Mutating an antibody against a putative bacterial enzyme

The target was a putative bacterial enzyme related to lactoylglutathione lyase, possibly a single domain of it. The binder was an antibody Fv.

Target sequence: MFKQTKAYSGFSVDDLQKAKAFYQDTLGLEVTEDLPTDDPGMKMLTLHIAGGNNILVYPKPNHTPATFTILNFPVPDIEKAVAELTKRGIRFLQYEGDIATNEKGIASGGGIKIAWFEDPAGNILSVLEEK

Starting design: VH: EVQLQQSGVELVRAGSSVKMSCKASGYTFTDYHMNWVKQRPGQGLEWIGYNYPGDGDIAYNEKFKGKTTLTVDKSSSTAYMQLRSLTSEDSAVYFCARFDGGNYRDYRAYWGQGTTLTVSS VL: DIQMTQIPSSLSASLGDRVSISCRASQDIEVYLNWYQQKPDGTIKLLIYFANDLQSGVPSRFSGSGSGTDYSLTISNLEQEDIATYFCQQLKRVPFTFGGGTKLEIK

Modelled complex:
């Protein structure tokens, strides 16, 4: 049924203007605003990402962040990425146990290095280095 | 908890230099920007500049570029501000403050108690 | 440089009053704005960051609002401890400029 359909993903935030500041200014993505109706409360964001379809971001009353990673950013050098994002004010999540992170927030295992952080709405994102 | 402890009151002669300190504790010193702010008596606040201890990046308000030097000592988690060629216009309270701005997400500011500088002729 | 215009410069109000302080930026600062309280002893603390986020430990009678170029701080149910000077600061781009301040007195 949908094999040839250009599907796209989406997620909610609690404050659209703050989400725009984060994805556009902190992460450096191309972000456009969409107003599908004349109601300003219906404004949405489109994230323009390389290698995939655009992502819809919409404001939701009573937004509850997911407990899983919603967007992953592969990088060639996770140490450099974590240092730059830390300078940009990203505070990487610290985990213990099976996915224990070092003091910079980097977890290593299975040939993969990964670090997690949140957007202003509490949605979880990652940067990762694969071999 | 975040604490910024500034050096004590300074009384100095015009034409000389002064170096004041801001000792940070309760957080990873190299992960955050340290800012300096001037307040003349009965007046508002002026941003002087910041230092990022993690990579040594420095930005100055153009107004203060020839007046100030911002440095850090990572081993003691201490930021420094040197003011040179002092005049009465430099008499003020100087604050250190930890905050980010622009593309830097952590806007939650923490302030030192201030260092009062009096320049005598 | 982004100029921050803060109104009023001084304000006299009664205990229990609701007051608002205005801060206008010379260009769009996209919610990159903090509000600070400076007590009479000179100490400064953060009240509101990111235009409308309340700092931990700050009473809920303080609130921030606005976007673009126009911002306000509202203090509901004024208390004696609210005697202070209030400043806004834009964090959109260097130099990170402040408003001129609002001195609040309780009559």
């Amino acid at each position: 049924m949908f094999k040839q359909t250009k599907a796209y993903s989406g997620f909610s935030v609690d404050d659209l203007q703050k989400a725009k500041a984060f994805y556009q200014d902190t992460l450096g993505l191309e972000v456009t605003e969409d107003l599908p109706t004349d109601d300003p409360g219906m404004k949405m964001l489109t994230l323009h990402i390389a290698g995939g379809n655009n992502i819809l971001v919409y404001p939701k009353p009573n937004h509850t962040p997911a407990t899983f990673t919603i967007l992953n950013f592969p990088v060639p050098d996770i140490e450099k990425a974590v240092a730059e994002l830390t300078k940009r004010g990203i505070r990487f999540l610290q985990y213990e146990g099976d996915i224990a992170t070092n003091e910079k927030g980097i977890a290593s295992g299975g040939g993969i290095k990964i670090a997690w952080f949140e957007d202003p709405a509490g949605n979880i994102l990652s940067v990762l280095e694969e071999k | 908890e975040v604490q910024l402890q500034q050096s004590g009151v300074e009384l100095v002669r015009a034409g000389s230099s002064v170096k004041m300190s801001c000792k940070a504790s309760g957080y990873t010193f190299t992960d955050y920007h340290m800012n300096w702010v001037k307040q003349r008596p009965g007046q508002g606040l002026e941003w002087i500049g910041y230092n990022y201890p993690g990579d040594g990046d420095i930005a100055y308000n153009e107004k203060f570029k020839g007046k100030t030097t911002l440095t850090v000592d990572k081993s003691s988690s201490t930021a420094y501000m040197q003011l040179r060629s002092l005049t009465s216009e430099d008499s003020a309270v100087y604050f250190c403050a930890r905050f980010d701005g622009g593309n830097y997400r952590d806007y939650r500011a923490y302030w030192g108690q201030g260092t009062t500088l009096t320049v005598s002729s | 440089d982004i100029q921050m215009t803060q109104i009023p410069s001084s304000l006299s109000a009664s205990l229990g009053d609701r007051v608002s302080i205005s801060c206008r930026a010379s260009q769009d600062i996209e919610v990159y704005l903090n509000w600070y309280q400076q007590k009479p002893d000179g100490t400064i603390k953060l009240l509101i960051y990111f235009a409308n986020d309340l700092q931990s430990g700050v009473p809920s009678r303080f609130s921030g609002s606005g976007s673009g170029t126009d911002y306000s701080l509202t203090i509901s149910n004024l208390e004696q401890e609210d005697i202070a000077t209030y400043f806004c600061q834009q964090l959109k781009r260097v130099p990170f400029t402040f408003g001129g301040g609002t001195k609040l007195e309780i009559k």

The site included two helical stretches, around Lys18 to Thr26 and Thr86 to Arg88, with nearby loop and strand residues such as Arg91 and Glu118 to Pro120. Antibody residues carry H: or L: for the heavy or light chain, numbered sequentially along each chain, and unprefixed residues belong to the target. Every structure here, and every gain, loss or tie, was computed rather than measured. Each mutant was made from, and compared with, the working design, meaning the best so far.

The first mutation, L:Y32F, removed the hydroxyl from a tyrosine that lay against Ala21 and hydrogen-bonded to Asp25. Predicted binding was about the same, so the tyrosine stayed. Phenylalanine kept the Ala21 contact without the hydrogen bond, suggesting that this bond added little.

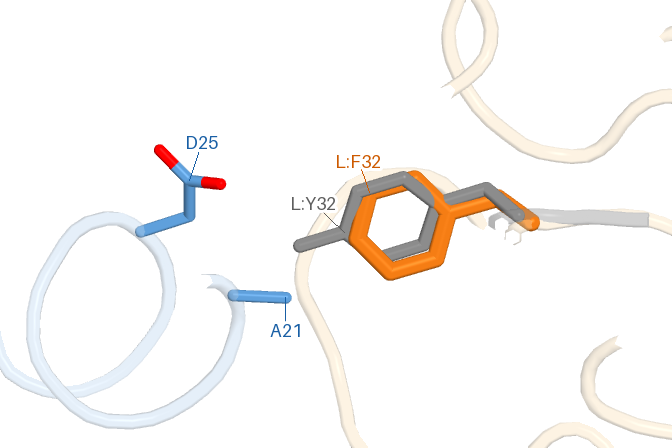
L:Y32F beside Ala21 and Asp25, with the old side chain gray, the new one orange and target residues blue. Each close-up shows one of several predicted models, with close polar atoms joined by dashes; the text goes by what most predictions agree on, which may be fewer bonds.

H:Y52W enlarged a CDR-H2 tyrosine that rested against Lys87. The mutant was a far poorer predicted binder and was discarded. It could not be placed reliably on the target; perhaps the larger ring fitted badly among its neighbours in this design.

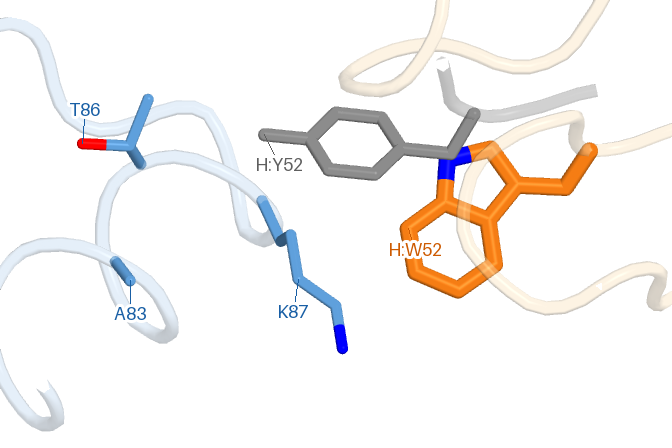
H:Y52W with Ala83, Thr86 and Lys87.

H:Y52N replaced that same ring on Lys87 with a small amide. Predicted binding was far weaker, and the position of the antibody became uncertain. Asparagine probably offered too little surface to support the lysine's long hydrocarbon stem.

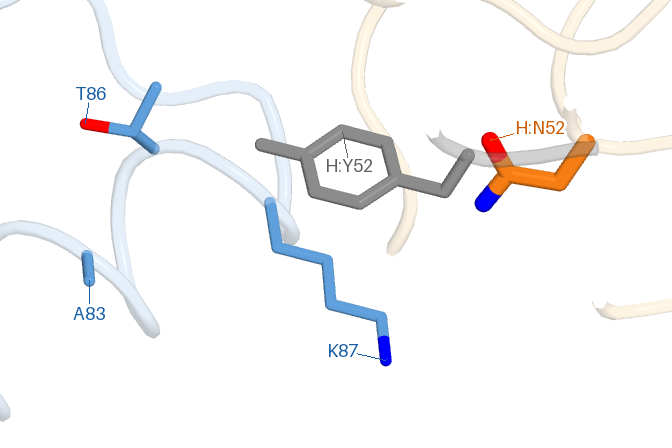
H:Y52N with Ala83, Thr86 and Lys87.

H:Y32P and H:Y52P came together, removing a tyrosine that lay against and hydrogen-bonded to Arg91, along with the one on Lys87. The pair was far inferior by the score, with no dependable model of the complex. Proline lacks an aromatic face and constrains the backbone, so either change could have been responsible.

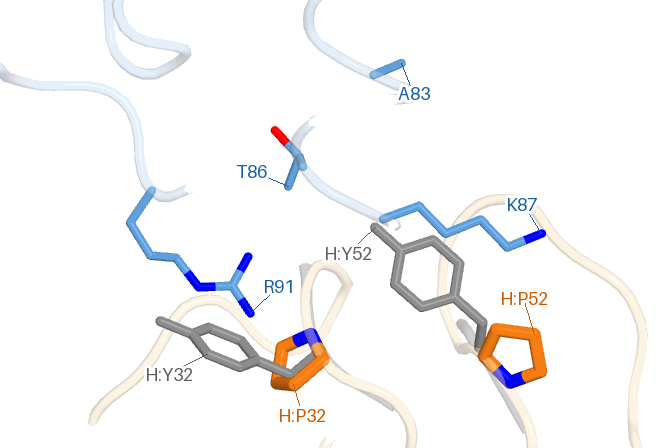
H:Y32P and H:Y52P overlaid on the earlier pose, near Thr86, Lys87 and Arg91.

H:Y52L was combined with H:D55E, which lengthened an aspartate salt-bridged to Lys87. Both old residues had packed against that lysine. This was a much poorer predicted binder, and no convincing pose emerged. Keeping greasy character and negative charge was not enough, hinting that shape and reach mattered.

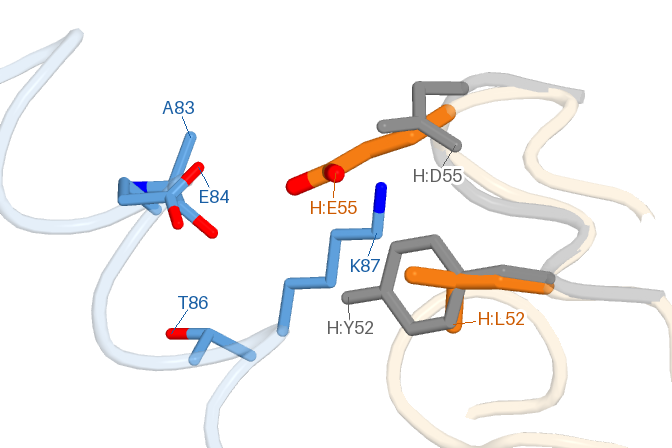
H:Y52L and H:D55E overlaid on the earlier pose, near Glu84, Thr86 and Lys87.

H:H33S shrank a CDR-H1 histidine, another neighbour of Lys87. Predicted binding became far weaker, and the complex was no longer modelled with confidence. Serine may have left a gap where the ring had flanked the lysine.

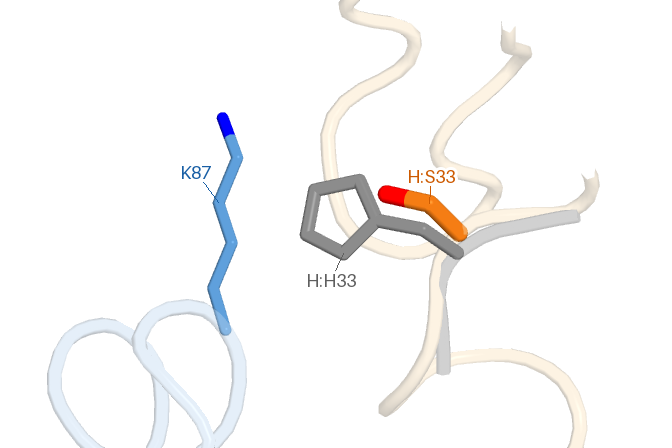
H:H33S overlaid on the earlier pose, beside Lys87.

In CDR-H3, H:N103H changed an asparagine that touched Asp25 and made a backbone hydrogen bond with Thr26. The mutant was roughly level by the score and was not kept. Histidine hydrogen-bonded to the backbone of Asp25, apparently trading one polar contact for a comparable one.

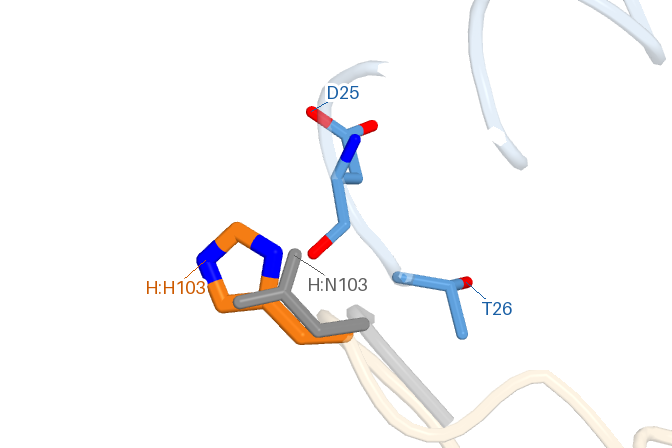
H:N103H with Asp25 and Thr26.

H:Y52P was then tried alone, again taking the tyrosine off Lys87. It was far inferior by the score and gave no trustworthy pose. This proline was therefore sufficient to explain the earlier double mutant's result, leaving the effect of H:Y32P unknown.

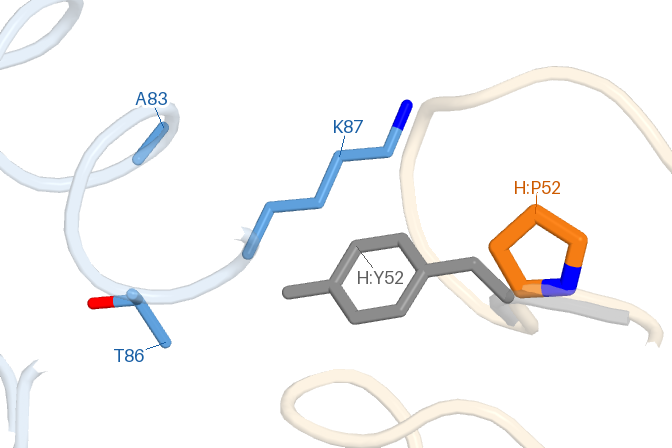
H:Y52P overlaid on the earlier pose, near Ala83, Thr86 and Lys87.

H:Y104F altered a tyrosine lying against Lys87 and Arg88, while L:D53P removed a salt bridge to Lys18. Predicted binding was much weaker, with no reliable placement. Losing the charge pair or distorting CDR-L2 was a plausible cause, though the mutations were not separated.

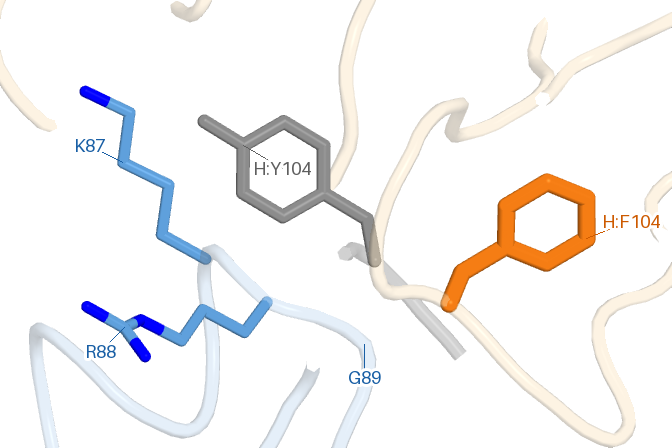
H:Y104F with Lys87, Arg88 and Gly89.

The next mutant carried H:D100Y, H:Y104H and L:F50V. The old residues had, respectively, paired with the charge of Arg91, leaned on Lys87 and Arg88, and met Lys18 through packing and a backbone hydrogen bond. It was a far poorer predicted binder, and its pose was unresolved. With both sides of the site disturbed, no single mutation could be blamed.

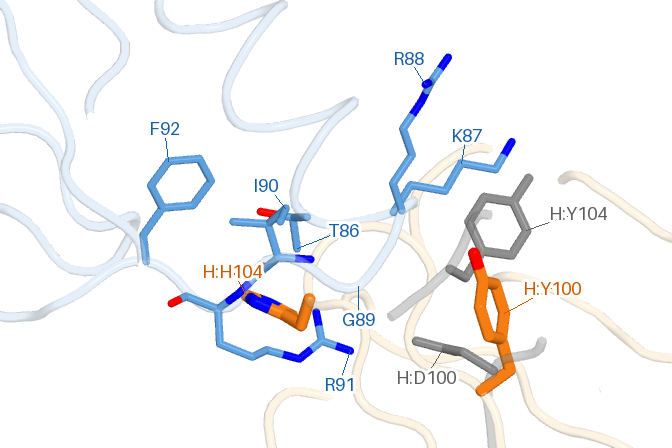
H:D100Y and H:Y104H overlaid on the earlier pose, near Lys87, Arg88 and Arg91.

H:D57Y removed an aspartate that packed and formed a salt bridge with Lys87. It came with H:Y104F, beside Lys87 and Arg88, and L:Y32F, beside Ala21 and Asp25. The combination was far inferior by the score and could not be positioned confidently. Since L:Y32F alone had been neutral and H:Y104F was chemically mild, the lost carboxylate was the likeliest cause.

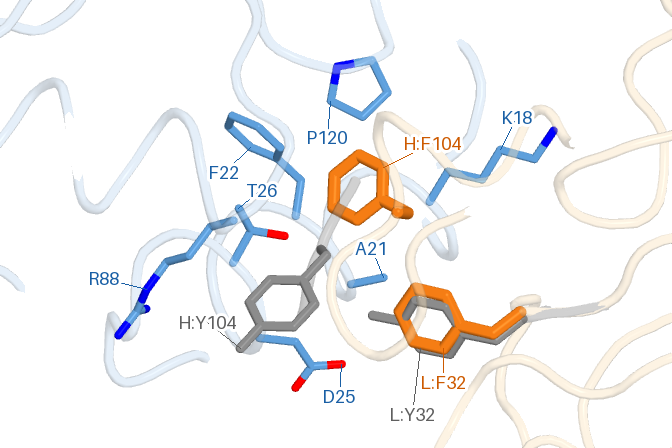
H:Y104F and L:Y32F overlaid on the earlier pose, near Ala21, Asp25 and Arg88.

H:R105S shortened a CDR-H3 arginine that touched Phe22 and shared a backbone-to-backbone hydrogen bond with Arg88. Predicted binding was stronger, and this became the working design. Serine nestled against Gly89 and hydrogen-bonded to its backbone. H:Tyr104 moved from Lys87 and Arg88 to Phe22 and Pro120, while H:Asn103 shifted from Asp25 to Arg88. The benefit may have come from the loop resettling in this particular design.

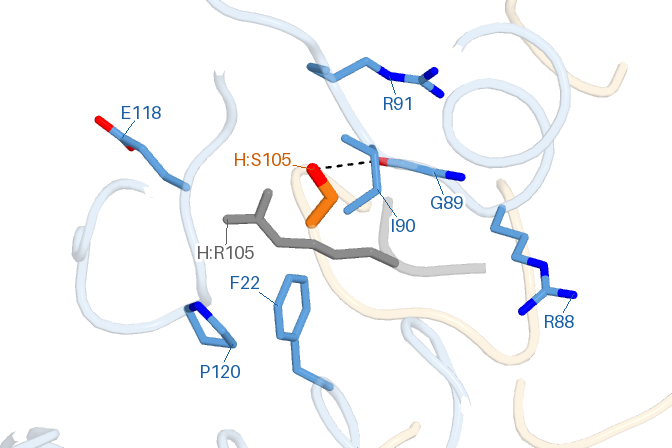
H:R105S with Phe22, Arg88, Gly89 and Pro120.

H:Y104F returned alongside H:R108K and L:E30S. The tyrosine now lay on Phe22 and Pro120, with a backbone hydrogen bond to Thr26. H:Arg108 had no lasting target contact, and L:Glu30 sat near the similarly charged Asp25. The mutant was a better predicted binder, and all three mutations were carried forward. Phenylalanine rested on Lys87 and Arg88, neither of the other new residues steadily touched the target, and H:Tyr32 lost its hydrogen bond to Arg91. Relief of repulsion from Asp25 was an appealing explanation, but no mutant isolated it.

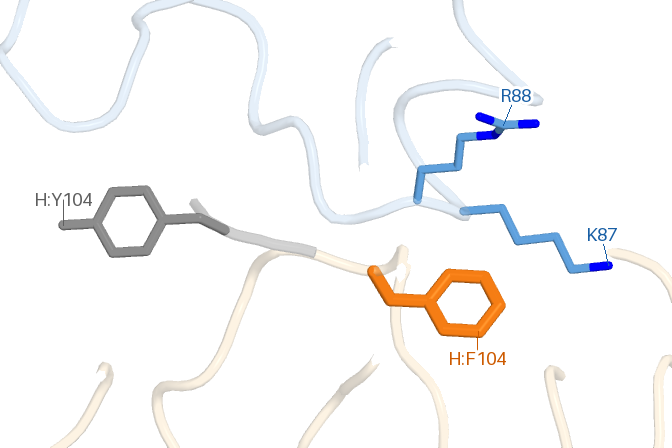
H:Y104F with Lys87 and Arg88, the old binder overlaid on the new pose.

H:S105N changed the serine, by now bonded backbone to backbone with Arg88. Its partner L:F50G removed a ring touching Lys18, Ala21 and Pro120. Predicted binding was essentially unchanged, and neither was kept. Asparagine only grazed Glu118, Asp119 and Pro120, while glycine retained the backbone hydrogen bond to Lys18. Either the ring was dispensable or the two effects cancelled.

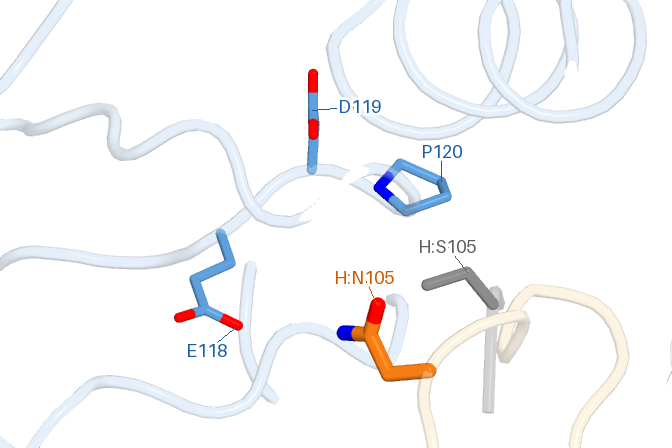
H:S105N with Glu118, Asp119 and Pro120, the old binder overlaid on the new pose.

H:D31S, H:Y52W and H:S105N were tested together. The aspartate had touched Thr86, made a backbone hydrogen bond with Arg91 and formed a salt bridge with the target's Lys104. The tyrosine had packed on Lys87 and bonded to its backbone, and the serine had bonded to Arg88. The mutant was inferior by the score and was set aside. H:Ser31 kept only the Arg91 bond, and H:Asn105 bonded to the backbones of Glu118 and Asp119. Tryptophan could be placed this time, against Thr86 and Lys87, but lacked the tyrosine's hydrogen bond, and H:Asp55 no longer packed against Lys87. The losses at positions 31 and 52 may have outweighed the new contacts.

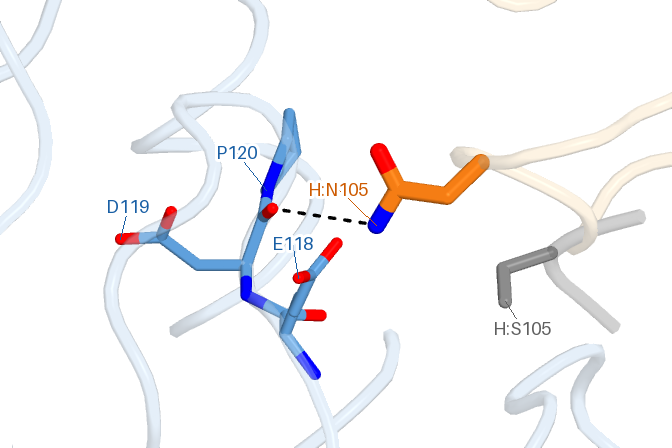
H:S105N with Glu118, Asp119 and Pro120, the old binder overlaid on the new pose.

H:N103I put a branched hydrocarbon in place of the asparagine, which lay against Asp25 in the working design. Predicted binding was weaker, so asparagine remained. Isoleucine found no steady contact. Together with the neutral histidine result, this suggested a preference for polar side chains.

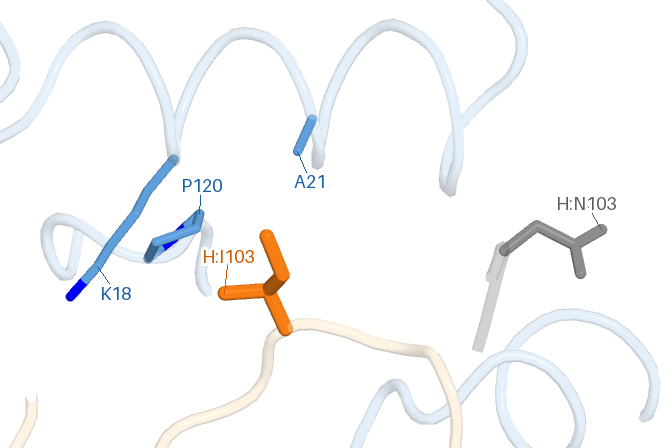
H:N103I with Lys18, Ala21 and Pro120, the old binder overlaid on the new pose.

H:H33F exchanged the ring beside Lys87, and H:S105R restored arginine in place of the serine bonded to Arg88. The pair was superior by the score and was adopted. Phenylalanine kept the Lys87 contact. Arginine now lay along Glu118, Asp119 and Pro120, forming a salt bridge with Glu118 and a hydrogen bond to the Pro120 backbone. H:Tyr32 also regained its bond to Arg91. Arginine may have suited the altered loop better than the original one, but its contribution could not be separated from the phenylalanine's.

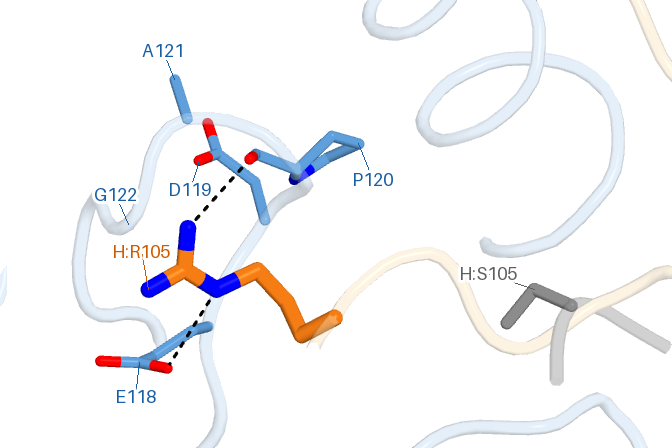
H:S105R with Glu118, Asp119 and Pro120, the old binder overlaid on the new pose.

That mutant was the best overall, a far better predicted binder than the start, with a confidently modelled interface. Its net mutations were H:H33F, H:Y104F, H:R108K and L:E30S.

Final design: VH: EVQLQQSGVELVRAGSSVKMSCKASGYTFTDYFMNWVKQRPGQGLEWIGYNYPGDGDIAYNEKFKGKTTLTVDKSSSTAYMQLRSLTSEDSAVYFCARFDGGNFRDYKAYWGQGTTLTVSS VL: DIQMTQIPSSLSASLGDRVSISCRASQDISVYLNWYQQKPDGTIKLLIYFANDLQSGVPSRFSGSGSGTDYSLTISNLEQEDIATYFCQQLKRVPFTFGGGTKLEIK

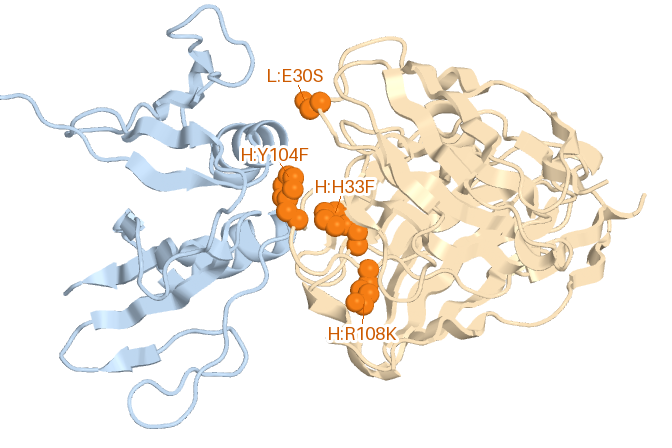
The whole final complex, with the target pale blue, the binder pale orange and side chains that differ from the start as orange spheres.

Above all, the predictions favored enclosing Lys87, with rings at H:33 and H:52 against its stem and aspartates at H:55 and H:57 for its charge. Tyrosine was preferred at H:52, as every mutant replacing it fared worse. The best model also held Arg91 with H:Tyr32 and H:Asp100, Lys18 with L:Asn52 and L:Asp53, and Asp25 with L:Tyr32 and L:Lys92, though most of these were never tested singly. In CDR-H3 the predictions favored a polar residue at H:103, an aromatic ring at H:104, finally resting on Ala21, Phe22 and Pro120, and arginine at H:105 when it could reach Glu118. They argued against small residues or proline in place of the rings around Lys87 and against isoleucine at H:103. More tentatively, they warned against removing the carboxylates facing the target's basic residues or placing a negative charge beside Asp25.